# Side-chain swaps in a minibinder against ribonuclease P protein component

The target is the ribonuclease P protein component.

Target sequence: MQKRHRLGSQKRISQIHRQGQSAANGLLVVRLLPNDLDHNRYCFVVGKRVGKAVVRNKVKRRLRDAVRNADTAPGWDTIFIARRGAGEADFNRLRMATQNLMRRTPLGGPGDVSSQKPAHLDGTA

Starting binder sequence: DEEEEKYHQKMAKIMVKAAKKLMKKQGITPDTPGYYVFDMGNENLVVASVKEDGTIEFEVILLPYDLNYQ

Co-folded model of the target and the binder:
């Protein structure tokens, strides 16, 4: 993923965790906040609950690939957090879960009317 | 180590109890399938997964314990 699309600041990452909106599905949680840029930035969190280092690195690489290949609205800082099942999902399942979750957030844009039911979402914060 | 792990397990149980209270206040029941995220402070989260068959599963995510930012 290109350097301009990386979230590097721990201060910004902490702000997103405190103030960002959330969404989740069976494999992932996302937290996101507007950034006032012309592009998106991403951080990927794959913790020990997902598996050993080889599995965690594979999941992280697959998440980056799924995000890089998604159509998105610009202007968001987003943290992707892998849930326990992400280490066991095959590549296609992880890619679809990532892209479907992004479409349920502002990354999907204001005109993206999914035919999915609004699943309770709630990004309760 | 084992003492720290026991402490995190106790914290996780407390967070699940708090999430259950929030679910009741928000009308989330076994009849509302979906994924619900609750912010527990200090970058800790509870995800409640309400399955189509009415079962509810909880995952506690302790982000400071699981740090691996890229």
């Amino acid at each position: 993923m290109q350097k301009r699309h990386r979230l590097g600041s721990q201060k910004r990452i902490s702000q997103i965790h405190r103030q960002g909106q959330s969404a989740a599905n069976g494999l992932l949680v996302v937290r996101l906040l507007p950034n006032d840029l012309d592009h998106n930035r991403y951080c990927f969190v794959v913790g020990k609950r997902v598996g050993k280092a080889v599995v965690r690195n594979k999941v992280k690489r697959r998440l980056r690939d799924a995000v890089r290949n998604a159509d998105t609205a610009p202007g968001w800082d987003t943290i992707f957090i892998a849930r326990r099942g992400a280490g066991e999902a095959d590549f296609n399942r992880l890619r679809m879960a990532t892209q479907n979750l992004m479409r349920r957030t502002p990354l999907g844009g204001p005109g993206d009317v999914s035919s999915q039911k609004p699943a309770h979402l709630d990004g309760t914060a | 180590d084992e003492e720290e792990e026991k402490y995190h397990q106790k914290m996780a149980k407390i967070m699940v109890k708090a999430a259950k209270k929030l679910m009741k206040k928000q009308g989330i029941t076994p009849d509302t399938p979906g994924y619900y995220v609750f912010d527990m402070g200090n970058e800790n989260l509870v995800v409640a997964s309400v399955k189509e068959d009415g079962t509810i599963e909880f995952e506690v995510i302790l982000l400071p314990y699981d740090l691996n930012y890229q």

All structures and outcomes described here are computational predictions, and none has been tested experimentally.

## Trial 1. E43S and V47Q

Swapping E43S and V47Q into the starting binder is predicted to be strongly deleterious. Originally, binder loop residue E43 hydrogen-bonds to target S14 and rests against H17, while V47, in the binder's second strand, lies against target R83. The variant cannot be placed reliably on the target, so the effects of shortening one side chain and making the other polar cannot be traced. The starting binder remains the working design.

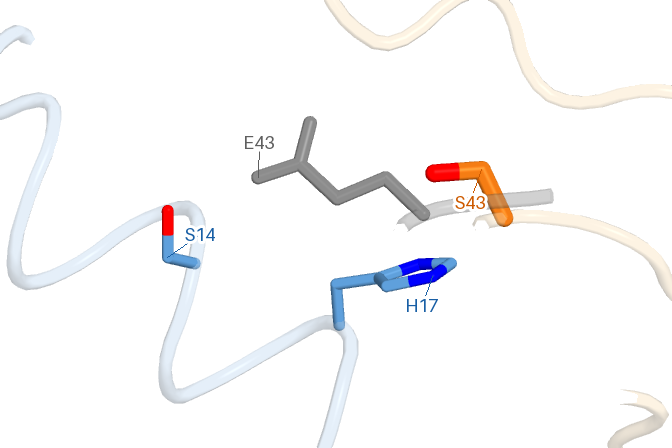
E43S beside target S14 and H17, with the old side chain in gray, the new one in orange and target residues in blue. Here and below, any dashes link polar atoms that lie close in one sampled model; the text follows the consensus of the predictions, so the two can differ.

## Trial 2. V47K and E59L

V47K with E59L is also predicted to be strongly deleterious, and the pair is discarded. E59, in the binder's third strand, forms a salt bridge with target R83 and a hydrogen bond to the backbone of R84. Leucine can make neither, and lysine brings positive charge to a position that touches R83. No dependable complex emerges, but poorer charge matching is a plausible cause.

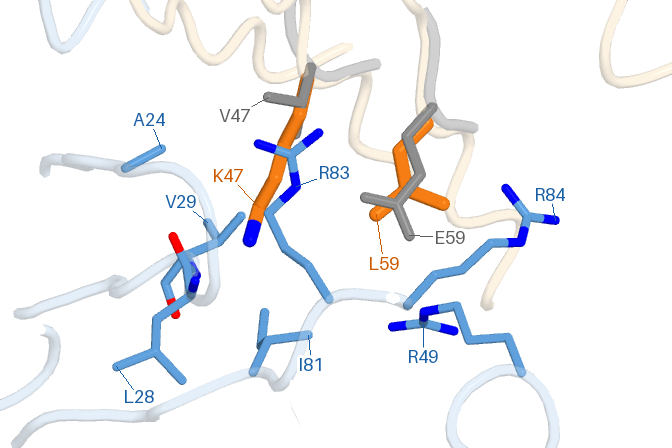
E59L and V47K near target R83 and R84, with the variant superimposed on the earlier pose.

## Trial 3. Y35E and L63T

Together, Y35E and L63T are predicted to be neutral, leaving the working design unchanged. In the binder's first strand, Y35 covers target A24, N25 and G26. Glutamate keeps the A24 and N25 contacts and adds a salt bridge to R83. Meanwhile, binder L63 in the second helix contacts target H17 and I81, whereas threonine only grazes target V45. The new charge pair may offset the lost packing.

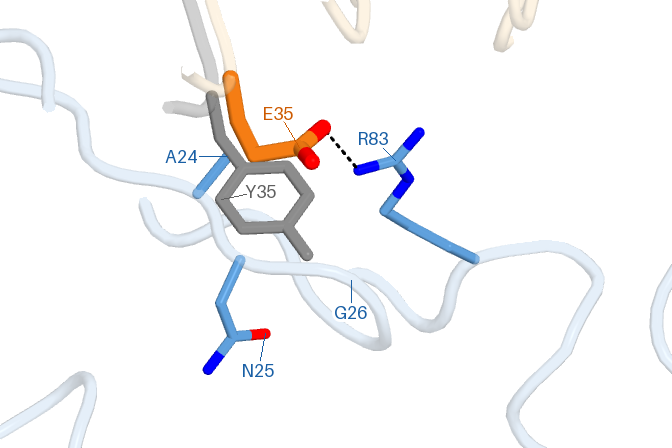
Y35E with target A24, N25, G26 and R83.

## Trial 4. E59G and N68D

The prediction for E59G plus N68D is strongly deleterious, and neither swap is kept. Binder N68 has no persistent target contact, whereas glycine at 59 removes the side chain that engages target R83 and R84 and may loosen the strand. E59G is thus the likelier cause, although the variant's placement is too uncertain to confirm this.

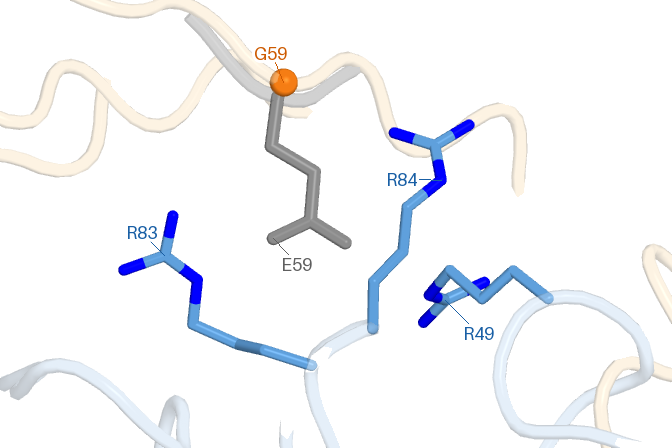
E59G near target R49, R83 and R84, with the variant overlaid on the earlier pose.

## Trial 5. Q26Y and L45K

Combining Q26Y with L45K is predicted to be highly deleterious, so the working design stands. Binder Q26, in the first helix, only brushes target T124, and L45, in the second strand, lightly touches target V29, R31 and I81. The variant has no well-defined position on the target. Lysine may be poorly tolerated between hydrophobic side chains and an arginine, though its effect is not separated from that of Q26Y.

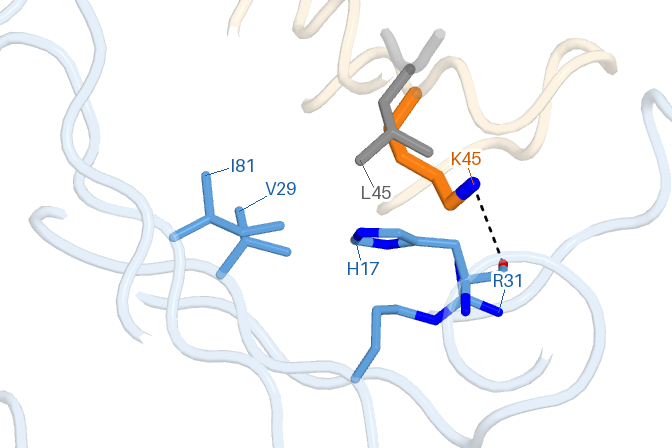
L45K among target H17, V29, R31 and I81.

## Trial 6. H8F and E43M

H8F with E43M is predicted to be strongly beneficial, and the variant becomes the working design. In the binder's first helix, H8 has no lasting target contact, but phenylalanine lies against target R49. Nearby, binder E4 and E5 gain salt bridges to target K48 and R49, respectively. Binder M43 gives up the hydrogen bond to target S14 and packs against both S14 and H17. Aromatic rings pair well with arginine, and flexible methionine adapts to uneven surfaces, so either swap could contribute.

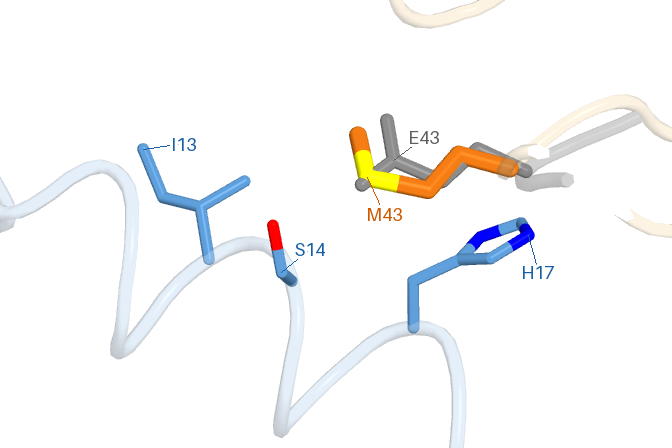
E43M beside target I13, S14 and H17.

## Trial 7. Y35N and I61Y

The pair Y35N and I61Y is predicted to be deleterious and is dropped. Binder N35 retains target A24 and N25, loses G26 and hydrogen-bonds to R83. In the third strand, Y61 keeps the isoleucine's contact with target I81 and also reaches R83. However, binder E59 loses its packing against R83 and its hydrogen bond to the R84 backbone, suggesting that the new contacts disturb a better arrangement.

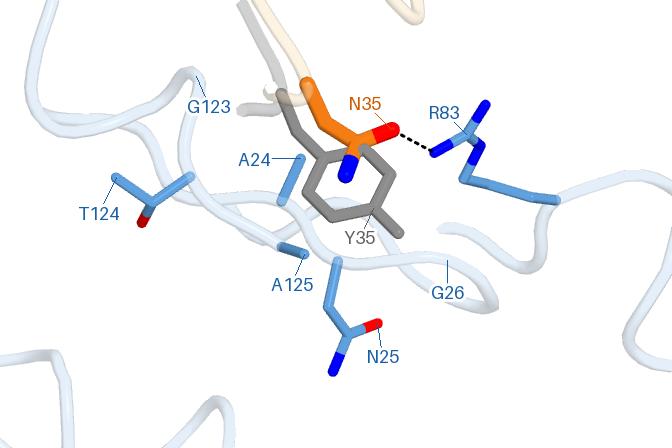
Y35N with target residues including A24, N25, G26 and R83.

## Trial 8. Y35D and V37I

A beneficial effect is predicted for Y35D with V37I, and both enter the working design. Binder D35 stays against target A24 and N25, trading the G26 contact for a salt bridge to R83. Along the same strand, I37 keeps target S22 and exchanges V29 for A23 and A24. The charge pair resembles that of trial 3, now with binder L63 intact, although the larger isoleucine may also account for the gain.

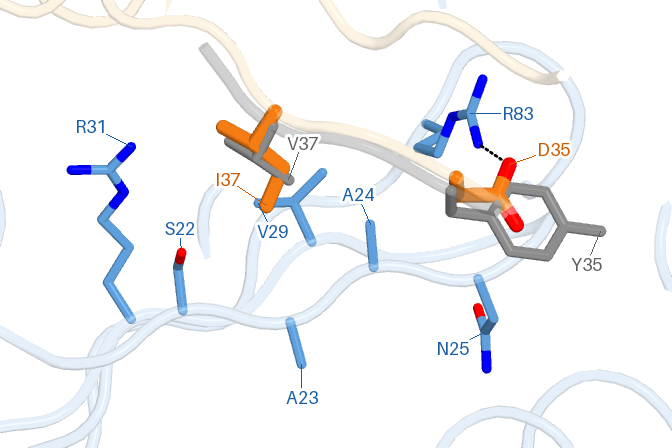
Y35D and V37I near target S22, A23, A24, N25 and R83.

## Trial 9. V47F and L67W

Introducing V47F and L67W is predicted to be severely deleterious, and both are rejected. Binder V47 sits against target R83, and L67, in the second helix, against target I13. Large rings may not fit where these smaller side chains already make contact, but without a reliable model of the complex, crowding remains a conjecture.

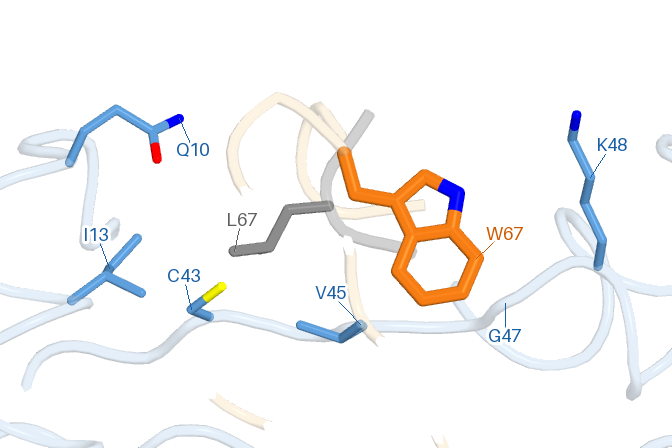
L67W with target residues including Q10, I13 and V45.

## Trial 10. F58I and Q70Y

F58I and Q70Y are jointly predicted to be strongly deleterious and are not retained. The binder's terminal Q70 touches target V45 and hydrogen-bonds to K60 and the V46 backbone. Tyrosine abandons these partners for target R6, suggesting that the glutamine amide suits the original site. In the binder's third strand, F58I loses only a marginal contact with target R84, though it could also affect the binder's own fold.

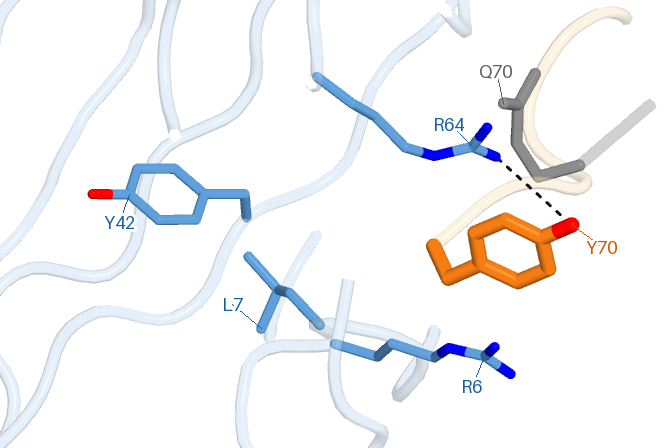
Q70Y near target R6, L7, Y42 and R64, with the earlier binder superimposed on the new pose.

## Trial 11. D39P and L45F

For D39P with L45F, the predicted effect is strongly deleterious, and the working design is unchanged. In the binder's first strand, D39 forms a salt bridge with target R31, whereas proline only skims R31 and D122. Binder F45 turns the leucine's light contacts with target H17, R31 and I81 into fuller packing. The binder also shifts, gaining a hydrogen bond from its M40 backbone to target H17, while its D66 leaves target G47 and its Y69 moves from target K48 to C43. Proline removes a charge and fits poorly in strands, which could outweigh any packing gain.

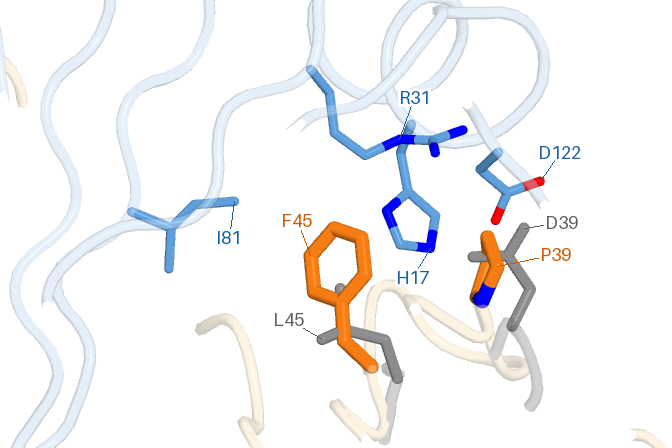
D39P and L45F with target H17, R31, I81 and D122.

## Trial 12. V47E and E59F

V47E plus E59F is predicted to be highly deleterious and is set aside. Both original binder residues contact target R83, and phenylalanine cannot reproduce the salt bridge or hydrogen bond made by E59. The variant finds no convincing placement, so an acid at 47 apparently cannot stand in for the one at 59.

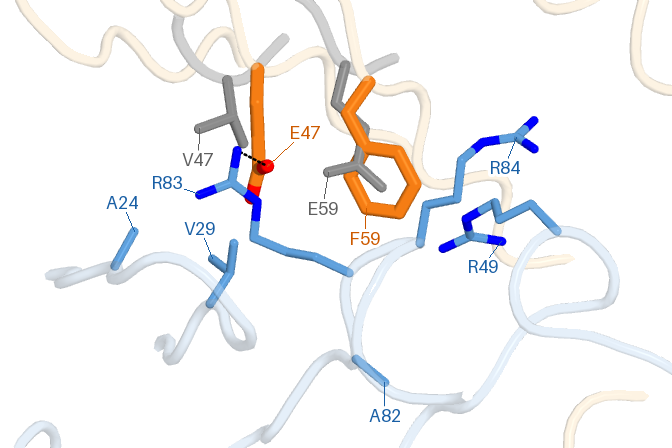
E59F and V47E near target A82, R83 and R84.

## Trial 13. D39Q and M43D

The swaps D39Q and M43D are predicted to be deleterious and are not carried forward. Binder Q39 touches target H17 and replaces the R31 salt bridge with a hydrogen bond. The short, charged D43 loses the methionine's contacts with target S14 and H17. As the binder shifts, its E4 and Y69 disengage from target K48, and its L63 from target V45. Weaker anchoring at either swapped position could explain the movement.

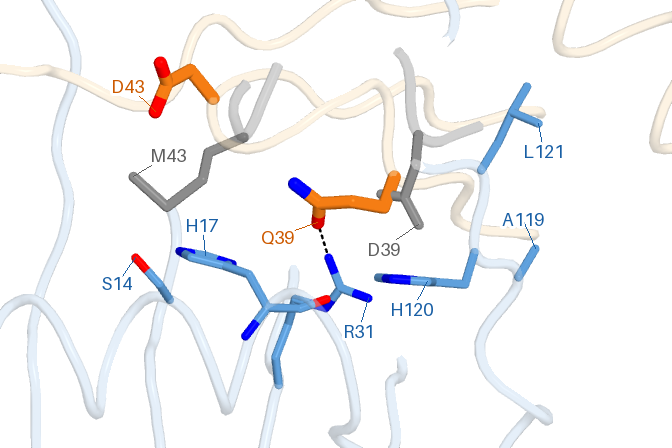
D39Q and M43D near target S14, H17 and R31.

## Trial 14. D35N and M43E

A strongly deleterious effect is predicted for D35N with M43E, so the working design stays. Binder N35 still touches target A24 and N25, but its link to R83 is now a hydrogen bond instead of a salt bridge. Binder E43 keeps contact with target S14 and H17 and regains the S14 hydrogen bond, while binder L63 loses target V45. The lost charge pair and a more polar residue at 43 may both matter, but these modest changes do not fully explain so large a decline.

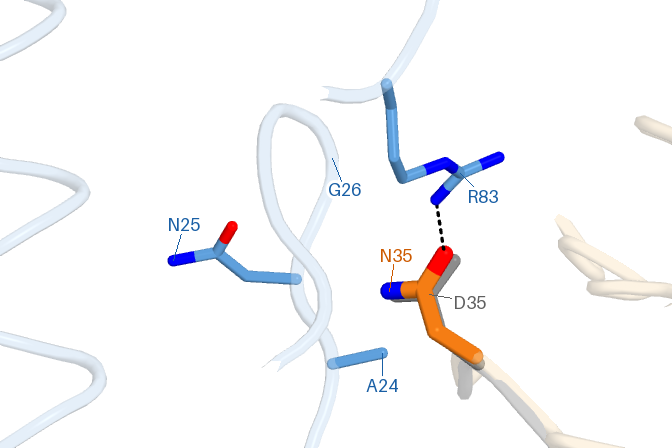
D35N with target A24, N25, G26 and R83.

## Trial 15. F8Y and L45F

F8Y together with L45F is predicted to be beneficial, and both join the working design. Binder Y8 preserves the aromatic contact with target R49. Where binder L45 only grazes target H17, R31 and I81, phenylalanine settles against H17, V29 and I81. Better filling of this largely hydrophobic patch is a plausible reason, though F8Y may contribute. The result also points to D39P as the likelier problem in trial 11.

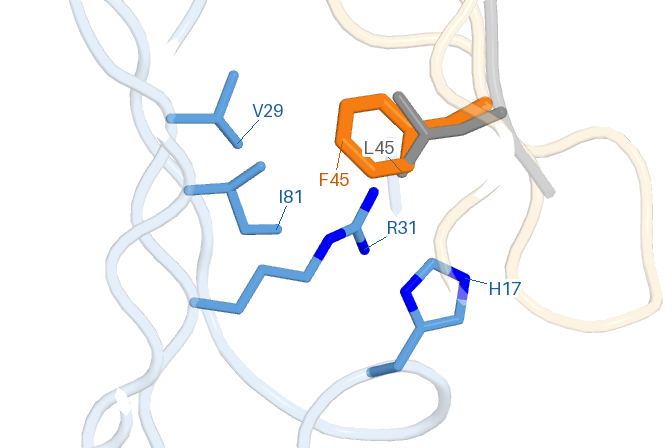
L45F among target H17, V29, R31 and I81.

## Trial 16. E59S and Y69R

E59S with Y69R is predicted to be strongly deleterious, and neither is adopted. Binder S59 hydrogen-bonds to target R83 but lacks the glutamate's salt bridge and its reach to R84. In the second helix, Y69 rests against target K48, whereas arginine puts a like charge beside it. Binder I37 also loses target A23, and binder Q70 loses target V45. Both swaps appear to worsen the match to this basic surface.

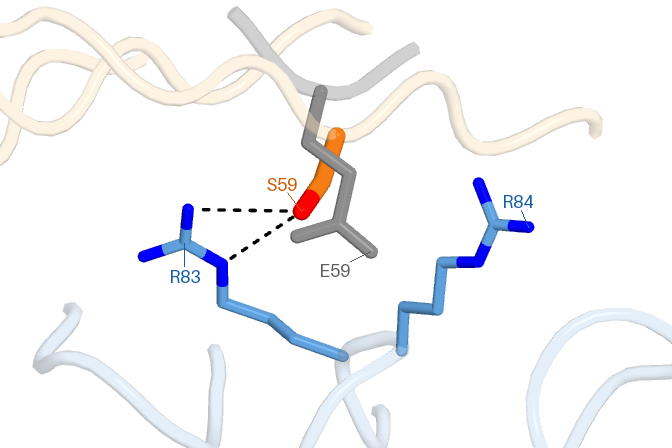
E59S beside target R83 and R84.

## Final design and target preferences

The best design comes from trial 15. It carries H8Y, Y35D, V37I, E43M and L45F, has a confidently modelled interface, and is predicted to be far better than the start.

Final binder sequence: DEEEEKYYQKMAKIMVKAAKKLMKKQGITPDTPGDYIFDMGNMNFVVASVKEDGTIEFEVILLPYDLNYQ

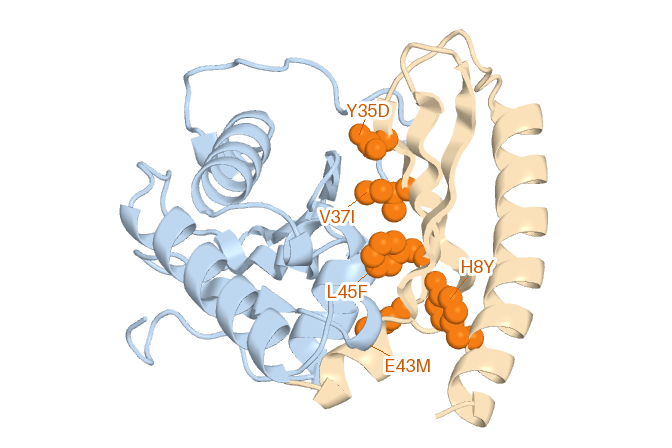
The final complex, with the target in pale blue, the binder in pale orange and side chains that differ from the start as orange spheres.

Because every trial pairs two swaps, preferences at single positions are inferred. The predictions favor acidic binder residues facing the target's basic ones: D35 and E59 at R83, D39 at R31, and E4 and E5 at K48 and R49. They also favor an aromatic ring at binder position 8 against target R49, isoleucine at 37 along A23 and A24, methionine at 43 against S14 and H17, and phenylalanine at 45 over H17, V29 and I81. The binder's compact V47, hydrophobic I61, L63 and L67, aromatic Y69 and hydrogen-bonding Q70 appear worth preserving.

The predictions disfavor replacing binder V47 or E59, since every variant that does so fares much worse. They also argue against positive charge at binder positions 45, 47 or 69, proline at 39, polar or acidic residues at 43, and bulky rings at 47, 61, 67 or 70.